A methionine on a helix of HPr, the phosphocarrier protein of bacterial sugar uptake, lies in the middle of the site covered by the antibody Fv considered here. Every structure and effect described is a prediction, and none rests on measurement.

The HPr sequence: MEKLTVTVKTKSGLHARPASMLVGTSKNFSSNITLQKHNKSANGKSIMSVLGIAAKNGDSIEIVAEGTDEAAAIQALKELFEEKLILE

The starting Fv: VH: QLQLQESGPGLVKPSETLTLTCTVSGGSISSSDYVWVWIRQPPGKGLEWIGHIYDGGKTNYNPSLKSRVTVSVDTSKNQFSLKLNSVAATDTALYYCARDDIYGLKAGIDIWGQGTLVTVSS VL: QSALTQPASVSGSPGQSITISCTGTSSDIGYGDFVSWYQQHPGKAPELMIYKVSKRPSGVSDRFSGSKSGNTASLTISGLQAEDEADYYCSSLSDGLQLVFGGGTKLTVL

The two are predicted to dock like this:
């Protein structure tokens, strides 16, 4: 099990485009990927689940990866939030 | 290949409950990649989304029908179902079950059942 | 009742191009990338022609193309053929996770 805490820095939060990029990244890995925000959780490979978490700009999210490639998944998701998503 | 088939009554009396079942063959309803959808089309009219079910039991419904509709899944039978309470003549329609490939590369309804006509009449 | 507005009908001659519009709100069309188009021939189930605004499923002719600008999505059919005569529906996933259909457009090939 590997964990990562990130801050949502996209202006509109985890709306359609950021959510699609997150799901696309998550689907490259066999690990189970869960997003957690306080009282909500989301399947990181489900666009409907990710959108339903309704994360806004400034929200903290814990990402949990569990599987044989969990470390690689966490590294890719770290890169997504710290580098790719800040461009939008 | 994956196929969908609707089953249920063709005639329902006003105020009764309509129950339809969609049987999934050639694939598993338990896949997390898909959303399972109910859509209807009144004779001569357009398509109306009723509701859908995903992630093993999460649902969303058309607000105009939400008080009367329930969608459920039975993984042991590889089926999902529509229950519509208190039907009226305006619920007469061709009912489709469908698969939405929203988790994959597509984000659209790529597989439709044949549709089953339900008439609400005394 | 329909959240997405389409023209009731459009027409064109064989070989021409036609465009069908689909207008919603920022929460329907402007918000996301989940716009789809369906073709429905009489007595048949709808068939997916365009997904994610502009992508074609395998087997769909490249005469069909999709685009979006602001709150309006468009389906364009080039090189119009008799078999293109059908009803066309747009759909979108709204920010409330609701699937929404347009009212449909009847295409007549003259």
């Amino acid at each position: 099990m590997e964990k990562l805490t990130v801050t949502v820095k996209t202006k509109s939060g985890l709306h359609a485009r950021p959510a699609s990029m997150l799901v696309g990244t998550s689907k490259n890995f066999s690990s189970n990927i869960t997003l957690q925000k306080h009282n909500k959780s989301a399947n990181g490979k489900s666009i409907m689940s990710v959108l339903g978490i309704a994360a806004k700009n400034g929200d903290s999210i814990e990402i949990v990866a569990e599987g044989t490639d969990e470390a690689a998944a966490i590294q890719a998701l770290k890169e997504l939030f710290e580098e790719k998503l800040i461009l939008e | 290949q994956l196929q969908l088939q609707e089953s249920g009554p063709g005639l329902v009396k006003p105020s009764e409950t309509l129950t339809l079942t969609c049987t999934v063959s050639g694939g598993s309803i338990s896949s997390s990649d898909y959303v399972w959808v109910w859509i209807r089309q009144p004779p001569g009219k357009g398509l109306e989304w009723i509701g859908h079910i995903y992630d093993g039991g999460k649902t969303n419904y058309n607000p105009s029908l939400k008080s009367r509709v329930t969608v459920s899944v039975d993984t042991s039978k590889n089926q999902f179902s529509l229950k519509l309470n208190s039907v009226a003549a305006t619920d007469t329609a061709l009912y489709y079950c469908a698969r939405d490939d929203i988790y994959g590369l597509k984000a659209g309804i790529d597989i439709w059942g044949q549709g089953t006509l339900v008439t609400v009449s005394s | 009742q329909s959240a997405l507005t389409q023209p009731a009908s459009v027409s064109g001659s064989p070989g021409q191009s036609i465009t069908i519009s689909c207008t919603g709100t920022s929460s329907d069309i402007g918000y996301g990338d989940f716009v789809s188009w369906y073709q429905q021939h009489p007595g048949k189930a709808p068939e997916l022609m365009i997904y994610k605004v502009s992508k074609r499923p395998s087997g769909v002719s490249d005469r069909f193309s999709g685009s979006k600008s602001g709150n309006t999505a468009s389906l364009t059919i080039s090189g119009l053929q008799a078999e293109d005569e059908a009803d066309y529906y747009c759909s979108s996933l709204s920010d409330g996770l609701q699937l929404v259909f347009g009212g449909g457009t009847k295409l007549t090939v003259l």

Numbering runs sequentially along each chain, not by an antibody scheme, and residues without a chain label belong to HPr. At the outset, the methionine, Met48, is surrounded by heavy-chain Val35, His52, Tyr54 and Ile102 and light-chain Leu93 and Leu97, while heavy-chain Asp33 forms a salt bridge with Lys27.

The first design is heavy-chain Ile102Ser + light-chain Tyr31Ser + light-chain Asp95Glu. The isoleucine, in CDR-H3, lies against Ile47 and Met48, the CDR-L1 tyrosine rests on His15, and the CDR-L3 aspartate has no lasting contact. This binder is predicted to outperform the start, and all three mutations are kept. Heavy-chain Ser102 still touches Met48 and pairs its backbone with that of Ile47. Hydrogen bonds also form to Asn43, Lys45 and Ser49, perhaps outweighing the lost His15 contact and Lys27 salt bridge.

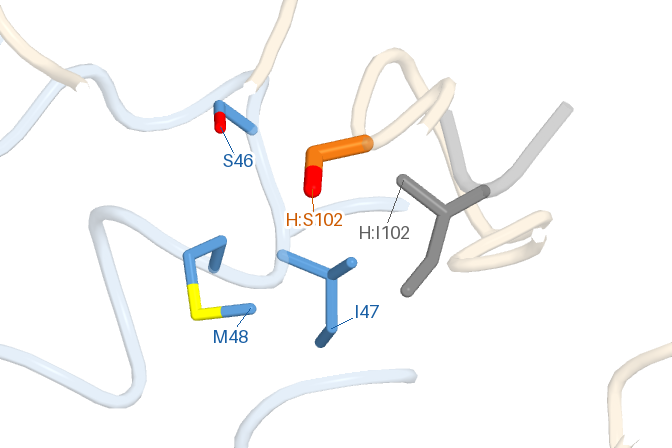
Heavy-chain Ile102Ser beside Ser46, Ile47 and Met48, with the old side chain gray, the new one orange and HPr residues blue. Dashes in these pictures mark polar contacts in a single prediction; the description keeps to bonds found in a majority of the models.

Heavy-chain Asp55Glu + Asn60Glu + Tyr103Trp alters a CDR-H2 aspartate bonded to Ser49, an asparagine without steady contact, and a CDR-H3 tyrosine lying on Lys27 and Lys45. Modelled binding appears greatly diminished relative to the best design so far. No reliable pose emerges, so the cause cannot be traced.

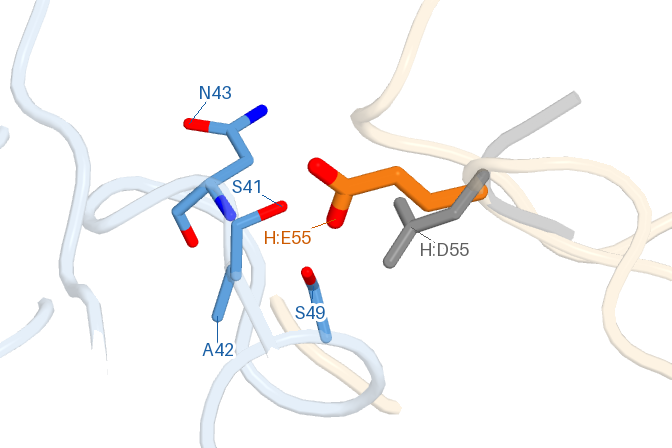
Heavy-chain Asp55Glu, laid onto the earlier pose, near HPr Ser41, Ala42, Asn43 and Ser49.

Heavy-chain Ser102Gln + light-chain Phe34Met replaces the serine at Ile47 and Met48 and a CDR-L1 ring that covers Ala16 and Ile47. Following these mutations, HPr is expected to be bound far worse than by the best design so far. The Fv cannot be placed with confidence, and either change could be responsible.

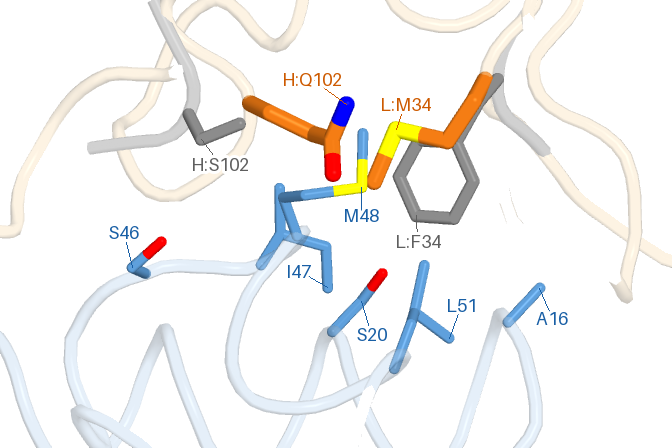
Light-chain Phe34Met + heavy-chain Ser102Gln, laid onto the earlier pose, with HPr Ala16, Ser20, Ser46, Ile47, Met48 and Leu51.

In heavy-chain Asp33Ser + Gly104Tyr, the outgoing CDR-H1 aspartate hydrogen-bonds to Asn43, and the glycine pairs its backbone with that of Lys45. The binder is predicted to perform like the best design so far and is not adopted. The tyrosine keeps that pairing, adds another with Ile47 and leans on Lys27 and Lys45, whereas the serine only grazes Asn43 and Ser46. Gain and loss may cancel.

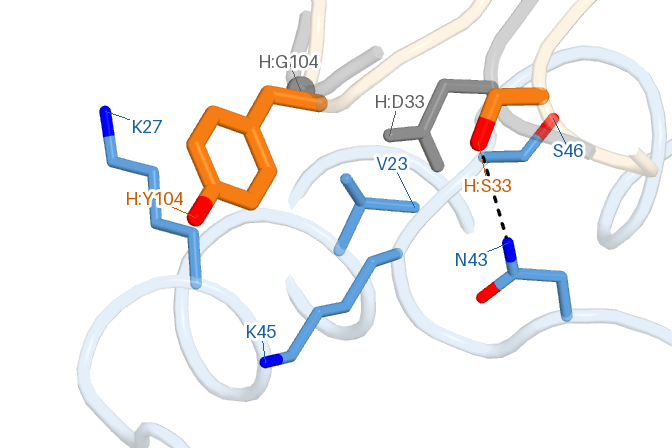
Heavy-chain Gly104Tyr + Asp33Ser with HPr Val23, Lys27, Asn43, Lys45 and Ser46.

Heavy-chain Val35Asn + heavy-chain Asp55Arg + light-chain Ser31Ile changes residues that respectively touch Met48, bond to Ser49 and brush Ala16. In their presence, computed binding appears much weaker. No dependable pose is found, though a polar amide beside the methionine and a reversed charge beside Ser49 are both plausible costs.

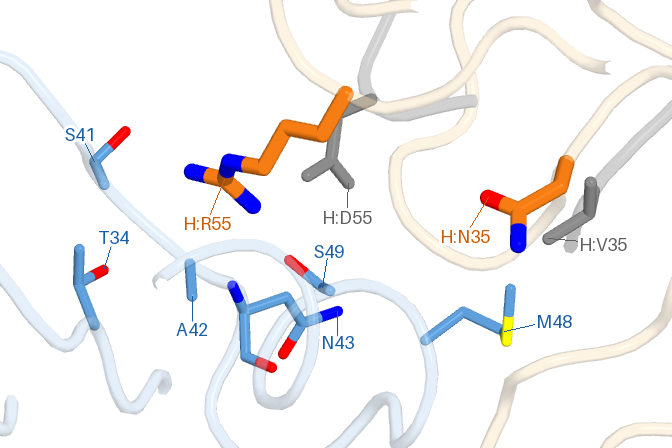
Heavy-chain Asp55Arg + Val35Asn with HPr Thr34, Ser41, Ala42, Asn43, Met48 and Ser49.

Light-chain Phe34Asn alone exchanges the ring over Ala16 and Ile47 for a small amide. HPr is then expected to be bound far worse. The pose is uncertain, but this nonpolar patch probably needs a large hydrophobic partner, and the earlier design with methionine here is consistent with a preference for the ring.

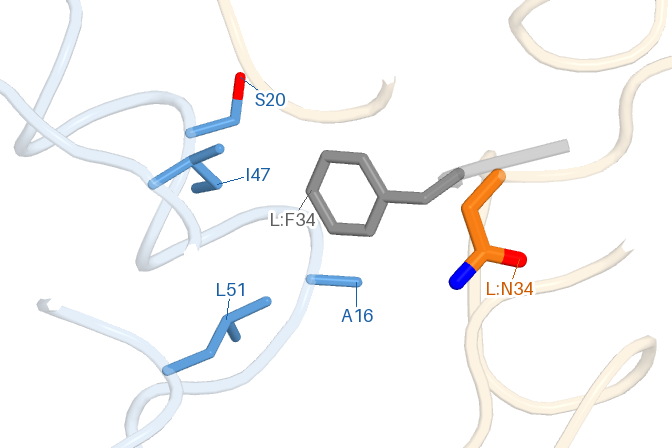
Light-chain Phe34Asn with HPr Ala16, Ser20, Ile47 and Leu51.

Light-chain Lys55Glu reverses the charge of a CDR-L2 residue that makes no steady contact. The binder bearing it is predicted to outperform the best design so far and takes its place. The glutamate also stays clear of HPr, but heavy-chain His52 now meets Met48 and the heavy-chain Ser102 backbone bonds to Ser46. Direct contact does not explain the gain; longer-range electrostatics, at a site containing Lys27 and Lys45, might.

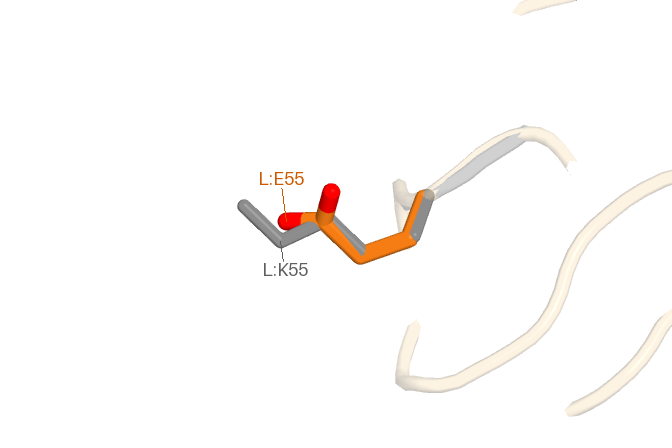
Light-chain Lys55Glu, with the old binder laid onto the new pose and no HPr residue near enough to draw.

Heavy-chain Tyr103Trp enlarges the ring lying on Lys27 and Lys45. Modelled binding appears diminished. The tryptophan only skims Lys45, and the neighbouring serine loses its backbone bond to Ser46, suggesting that the indole fits poorly and disturbs the loop.

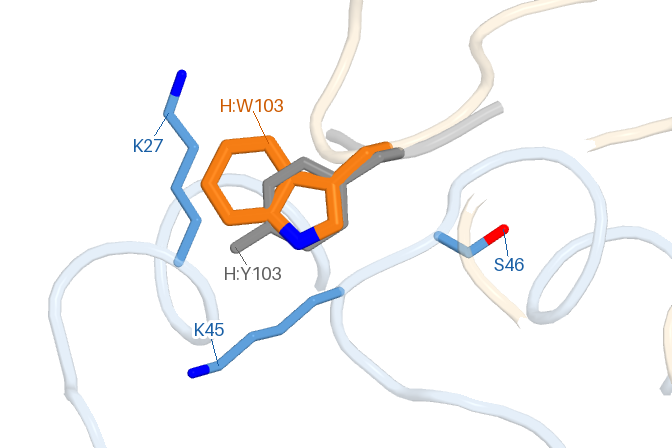
Heavy-chain Tyr103Trp with HPr Lys27, Lys45 and Ser46.

Heavy-chain Asp55Glu + heavy-chain Gly104Leu + light-chain Gly32Tyr replaces the partner of Ser49, a glycine paired with the backbone of Lys45 and Ile47, and a glycine with no regular partner. HPr is expected to be bound worse. The glutamate retains Ser49, the leucine reaches Lys27 but gives up the Ile47 bond, and the tyrosine engages His15. Meanwhile heavy-chain His52 leaves Met48 and light-chain Phe34 leaves Ala16, so the new contacts may come at the expense of central packing.

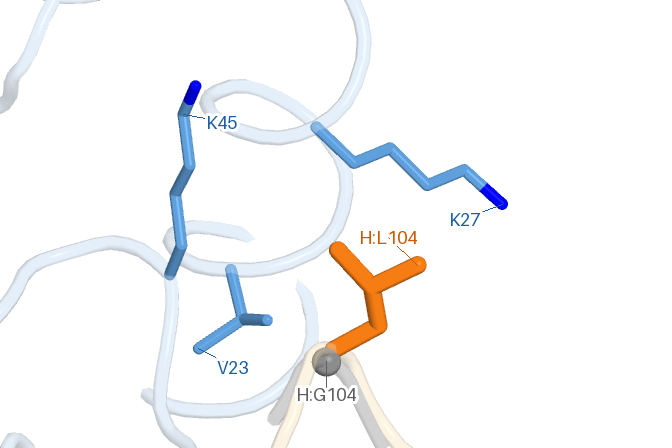
Heavy-chain Gly104Leu with HPr Val23, Lys27 and Lys45.

Heavy-chain Ser32Asp + Asp55Glu + Ser102Thr acts on a hydrogen-bond network: the first serine bonds to Asn43 and Ser46, the aspartate to Ser49, and the second serine to Ser46, Ile47 and Met48. The binder is predicted to fall far short of the best design so far. It has no trustworthy pose; possibly these closely spaced bonds cannot accommodate the combined bulk and charge.

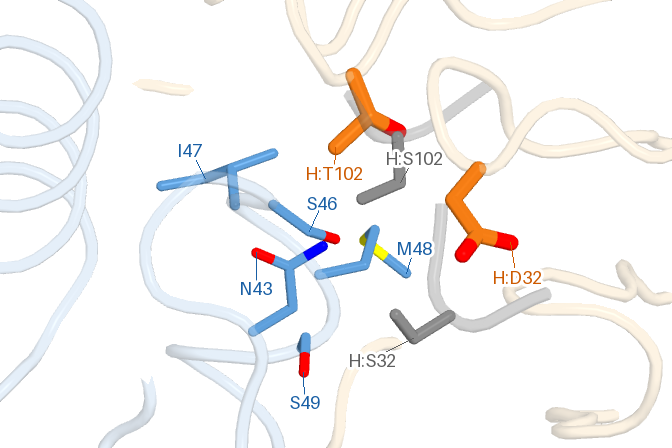
Heavy-chain Ser102Thr + Ser32Asp with HPr Asn43, Ser46, Ile47, Met48 and Ser49.

Heavy-chain Ser32Asn + heavy-chain His52Ile + light-chain Leu93Met changes the serine bonded to Asn43 and Ser46 along with side chains flanking Met48. Computed binding appears reduced. The new methionine spans Met48 and Leu51, but the asparagine and isoleucine scarcely reach HPr. Heavy-chain Asp33 also loses Asn43 and heavy-chain Tyr54 loses Met48, which contacts gained elsewhere apparently do not offset.

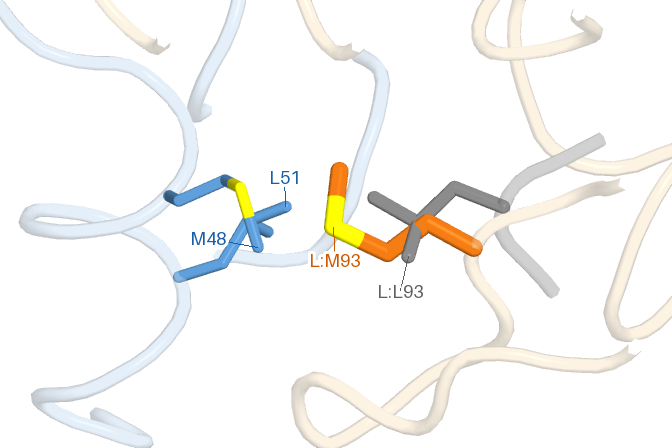
Light-chain Leu93Met with HPr Met48 and Leu51.

Heavy-chain Tyr54Thr shortens a CDR-H2 residue that lies across Met48 and Gly52. Following this mutation, HPr is expected to be bound far worse. No clear pose results. Glycine leaves a flat spot on a helix, which a ring can probably cover where threonine cannot.

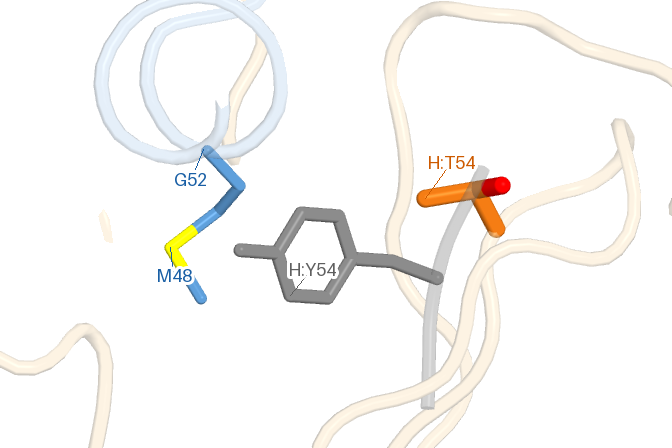
Heavy-chain Tyr54Thr with HPr Met48 and Gly52.

Heavy-chain Asp55Ala + Gly104Tyr replaces the carboxylate at Ser49 and the glycine paired with Lys45 and Ile47. The binder is predicted to underperform the best design so far by a wide margin, and its placement is unresolved. Since the same tyrosine was tolerated in another combination, the missing aspartate is the likelier cause.

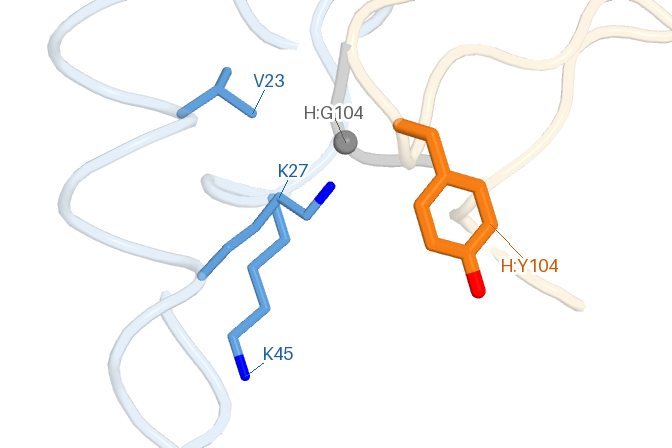
Heavy-chain Gly104Tyr with HPr Val23, Lys27 and Lys45.

Heavy-chain Ser102Trp + light-chain Ser31Tyr puts an indole in place of the serine bonded to Ser46, Ile47 and Met48, and restores the starting tyrosine where serine brushes Ala16. Modelled binding appears greatly enhanced, making this the best design so far. The pose shifts: the tryptophan covers Ile47, Met48 and Leu51, and the tyrosine rests on His15 and forms a backbone hydrogen bond with it. Heavy-chain Ser32 and Asp33 leave Asn43 for the Lys45 backbone and the Lys27 salt bridge, respectively. Burying the hydrophobic patch plausibly repays the serine's lost bonds, although neither mutation can be credited alone.

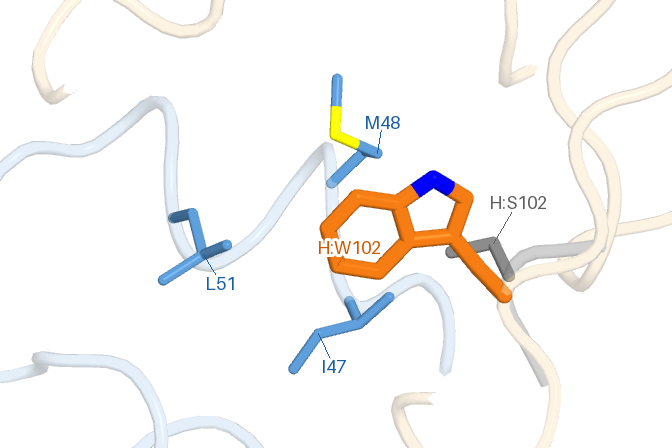
Heavy-chain Ser102Trp, with the old binder laid onto the new pose, beside HPr Ile47, Met48 and Leu51.

Light-chain Leu97Val trims a CDR-L3 side chain touching Met48, Leu51 and Gly52. HPr is expected to be bound far worse as a result. Valine keeps Met48 and Leu51 but misses Gly52, and light-chain Tyr31 loses its bond to His15. The reach of leucine may help seat the light chain.

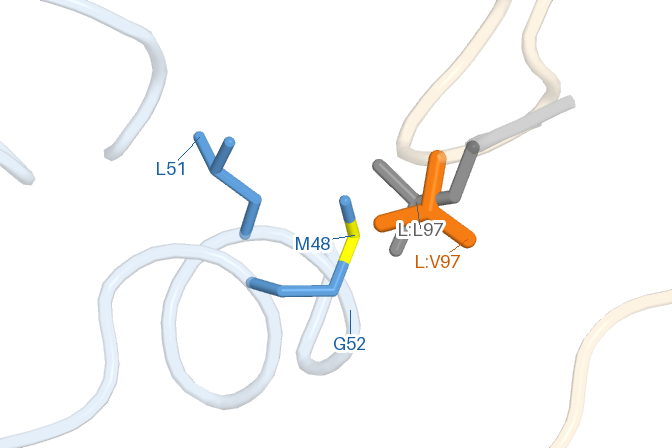
Light-chain Leu97Val with HPr Met48, Leu51 and Gly52.

Heavy-chain Val35Trp + His52Leu + Asp55Ser changes a valine against Met48, a histidine now only grazing it, and the aspartate now bonded to both Asn43 and Ser49. This binder is predicted to do far worse than the best design so far. Without a credible pose, crowding at Met48 and lost hydrogen bonds remain conjectures.

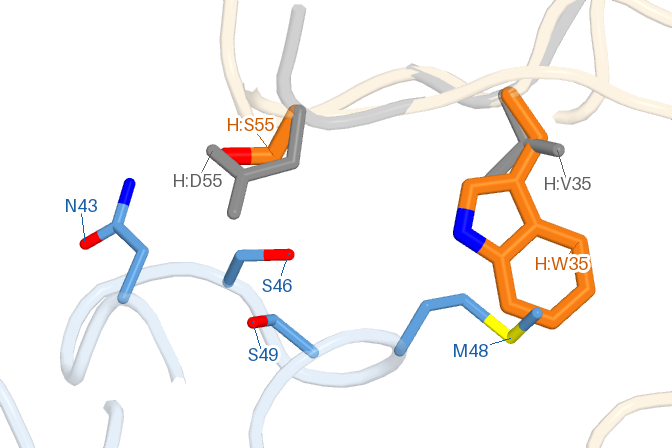
Heavy-chain Asp55Ser + Val35Trp, laid onto the earlier pose, with HPr Asn43, Ser46, Met48 and Ser49.

Heavy-chain Asp55Asn + light-chain Tyr31Phe neutralizes the partner of Asn43 and Ser49 and takes the hydroxyl from the ring on His15. Computed binding appears sharply diminished. The asparagine holds Asn43 but not Ser49, and the phenylalanine makes no lasting contact. The charge, the hydroxyl or both may therefore matter.

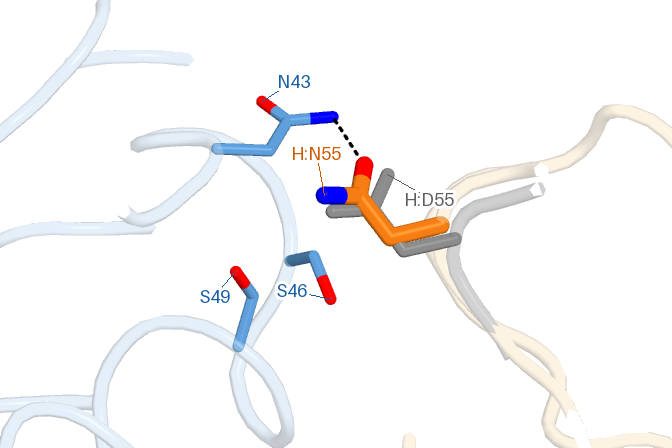
Heavy-chain Asp55Asn with HPr Asn43, Ser46 and Ser49.

The best design overall differs from the start by heavy-chain Ile102Trp + light-chain Lys55Glu + light-chain Asp95Glu. It is predicted to bind far better than the starting Fv, with moderate confidence in the modelled interface.

Its sequence: VH: QLQLQESGPGLVKPSETLTLTCTVSGGSISSSDYVWVWIRQPPGKGLEWIGHIYDGGKTNYNPSLKSRVTVSVDTSKNQFSLKLNSVAATDTALYYCARDDWYGLKAGIDIWGQGTLVTVSS VL: QSALTQPASVSGSPGQSITISCTGTSSDIGYGDFVSWYQQHPGKAPELMIYKVSERPSGVSDRFSGSKSGNTASLTISGLQAEDEADYYCSSLSEGLQLVFGGGTKLTVL

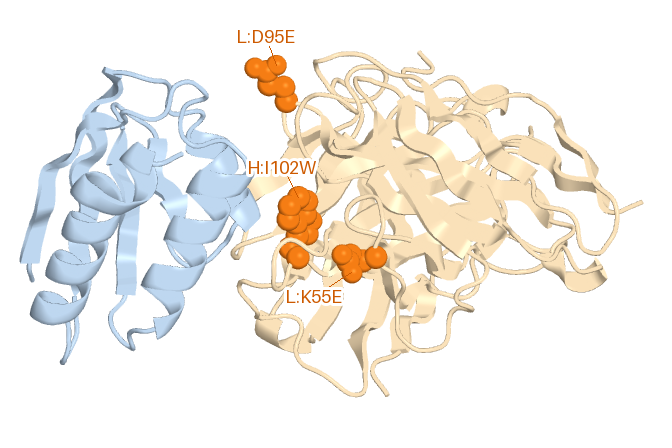
The final complex, with HPr pale blue, the Fv pale orange and side chains that differ from the start as orange spheres.

Against HPr, the predictions favor a hydrophobic enclosure for Met48 and its neighbours Ile47, Leu51, Gly52 and Ala16. Single mutations support aromatic rings at heavy-chain 54 and light-chain 34, and the full length of leucine at light-chain 97. Heavy-chain Trp102, heavy-chain Val35 and light-chain Leu93 complete the enclosure, though their contributions are never isolated.

Around the rim, they favor light-chain Tyr31 on His15, heavy-chain Asp33 opposite Lys27, and heavy-chain Asp55 at Asn43 and Ser49. Every design replacing that last aspartate fares worse, albeit always alongside other mutations. Away from the contact surface, glutamate is preferred to lysine at light-chain 55. The changes to avoid are shrinking the established hydrophobic contacts, enlarging heavy-chain Tyr103 to tryptophan, and adding peripheral contacts at the cost of the packing around Met48.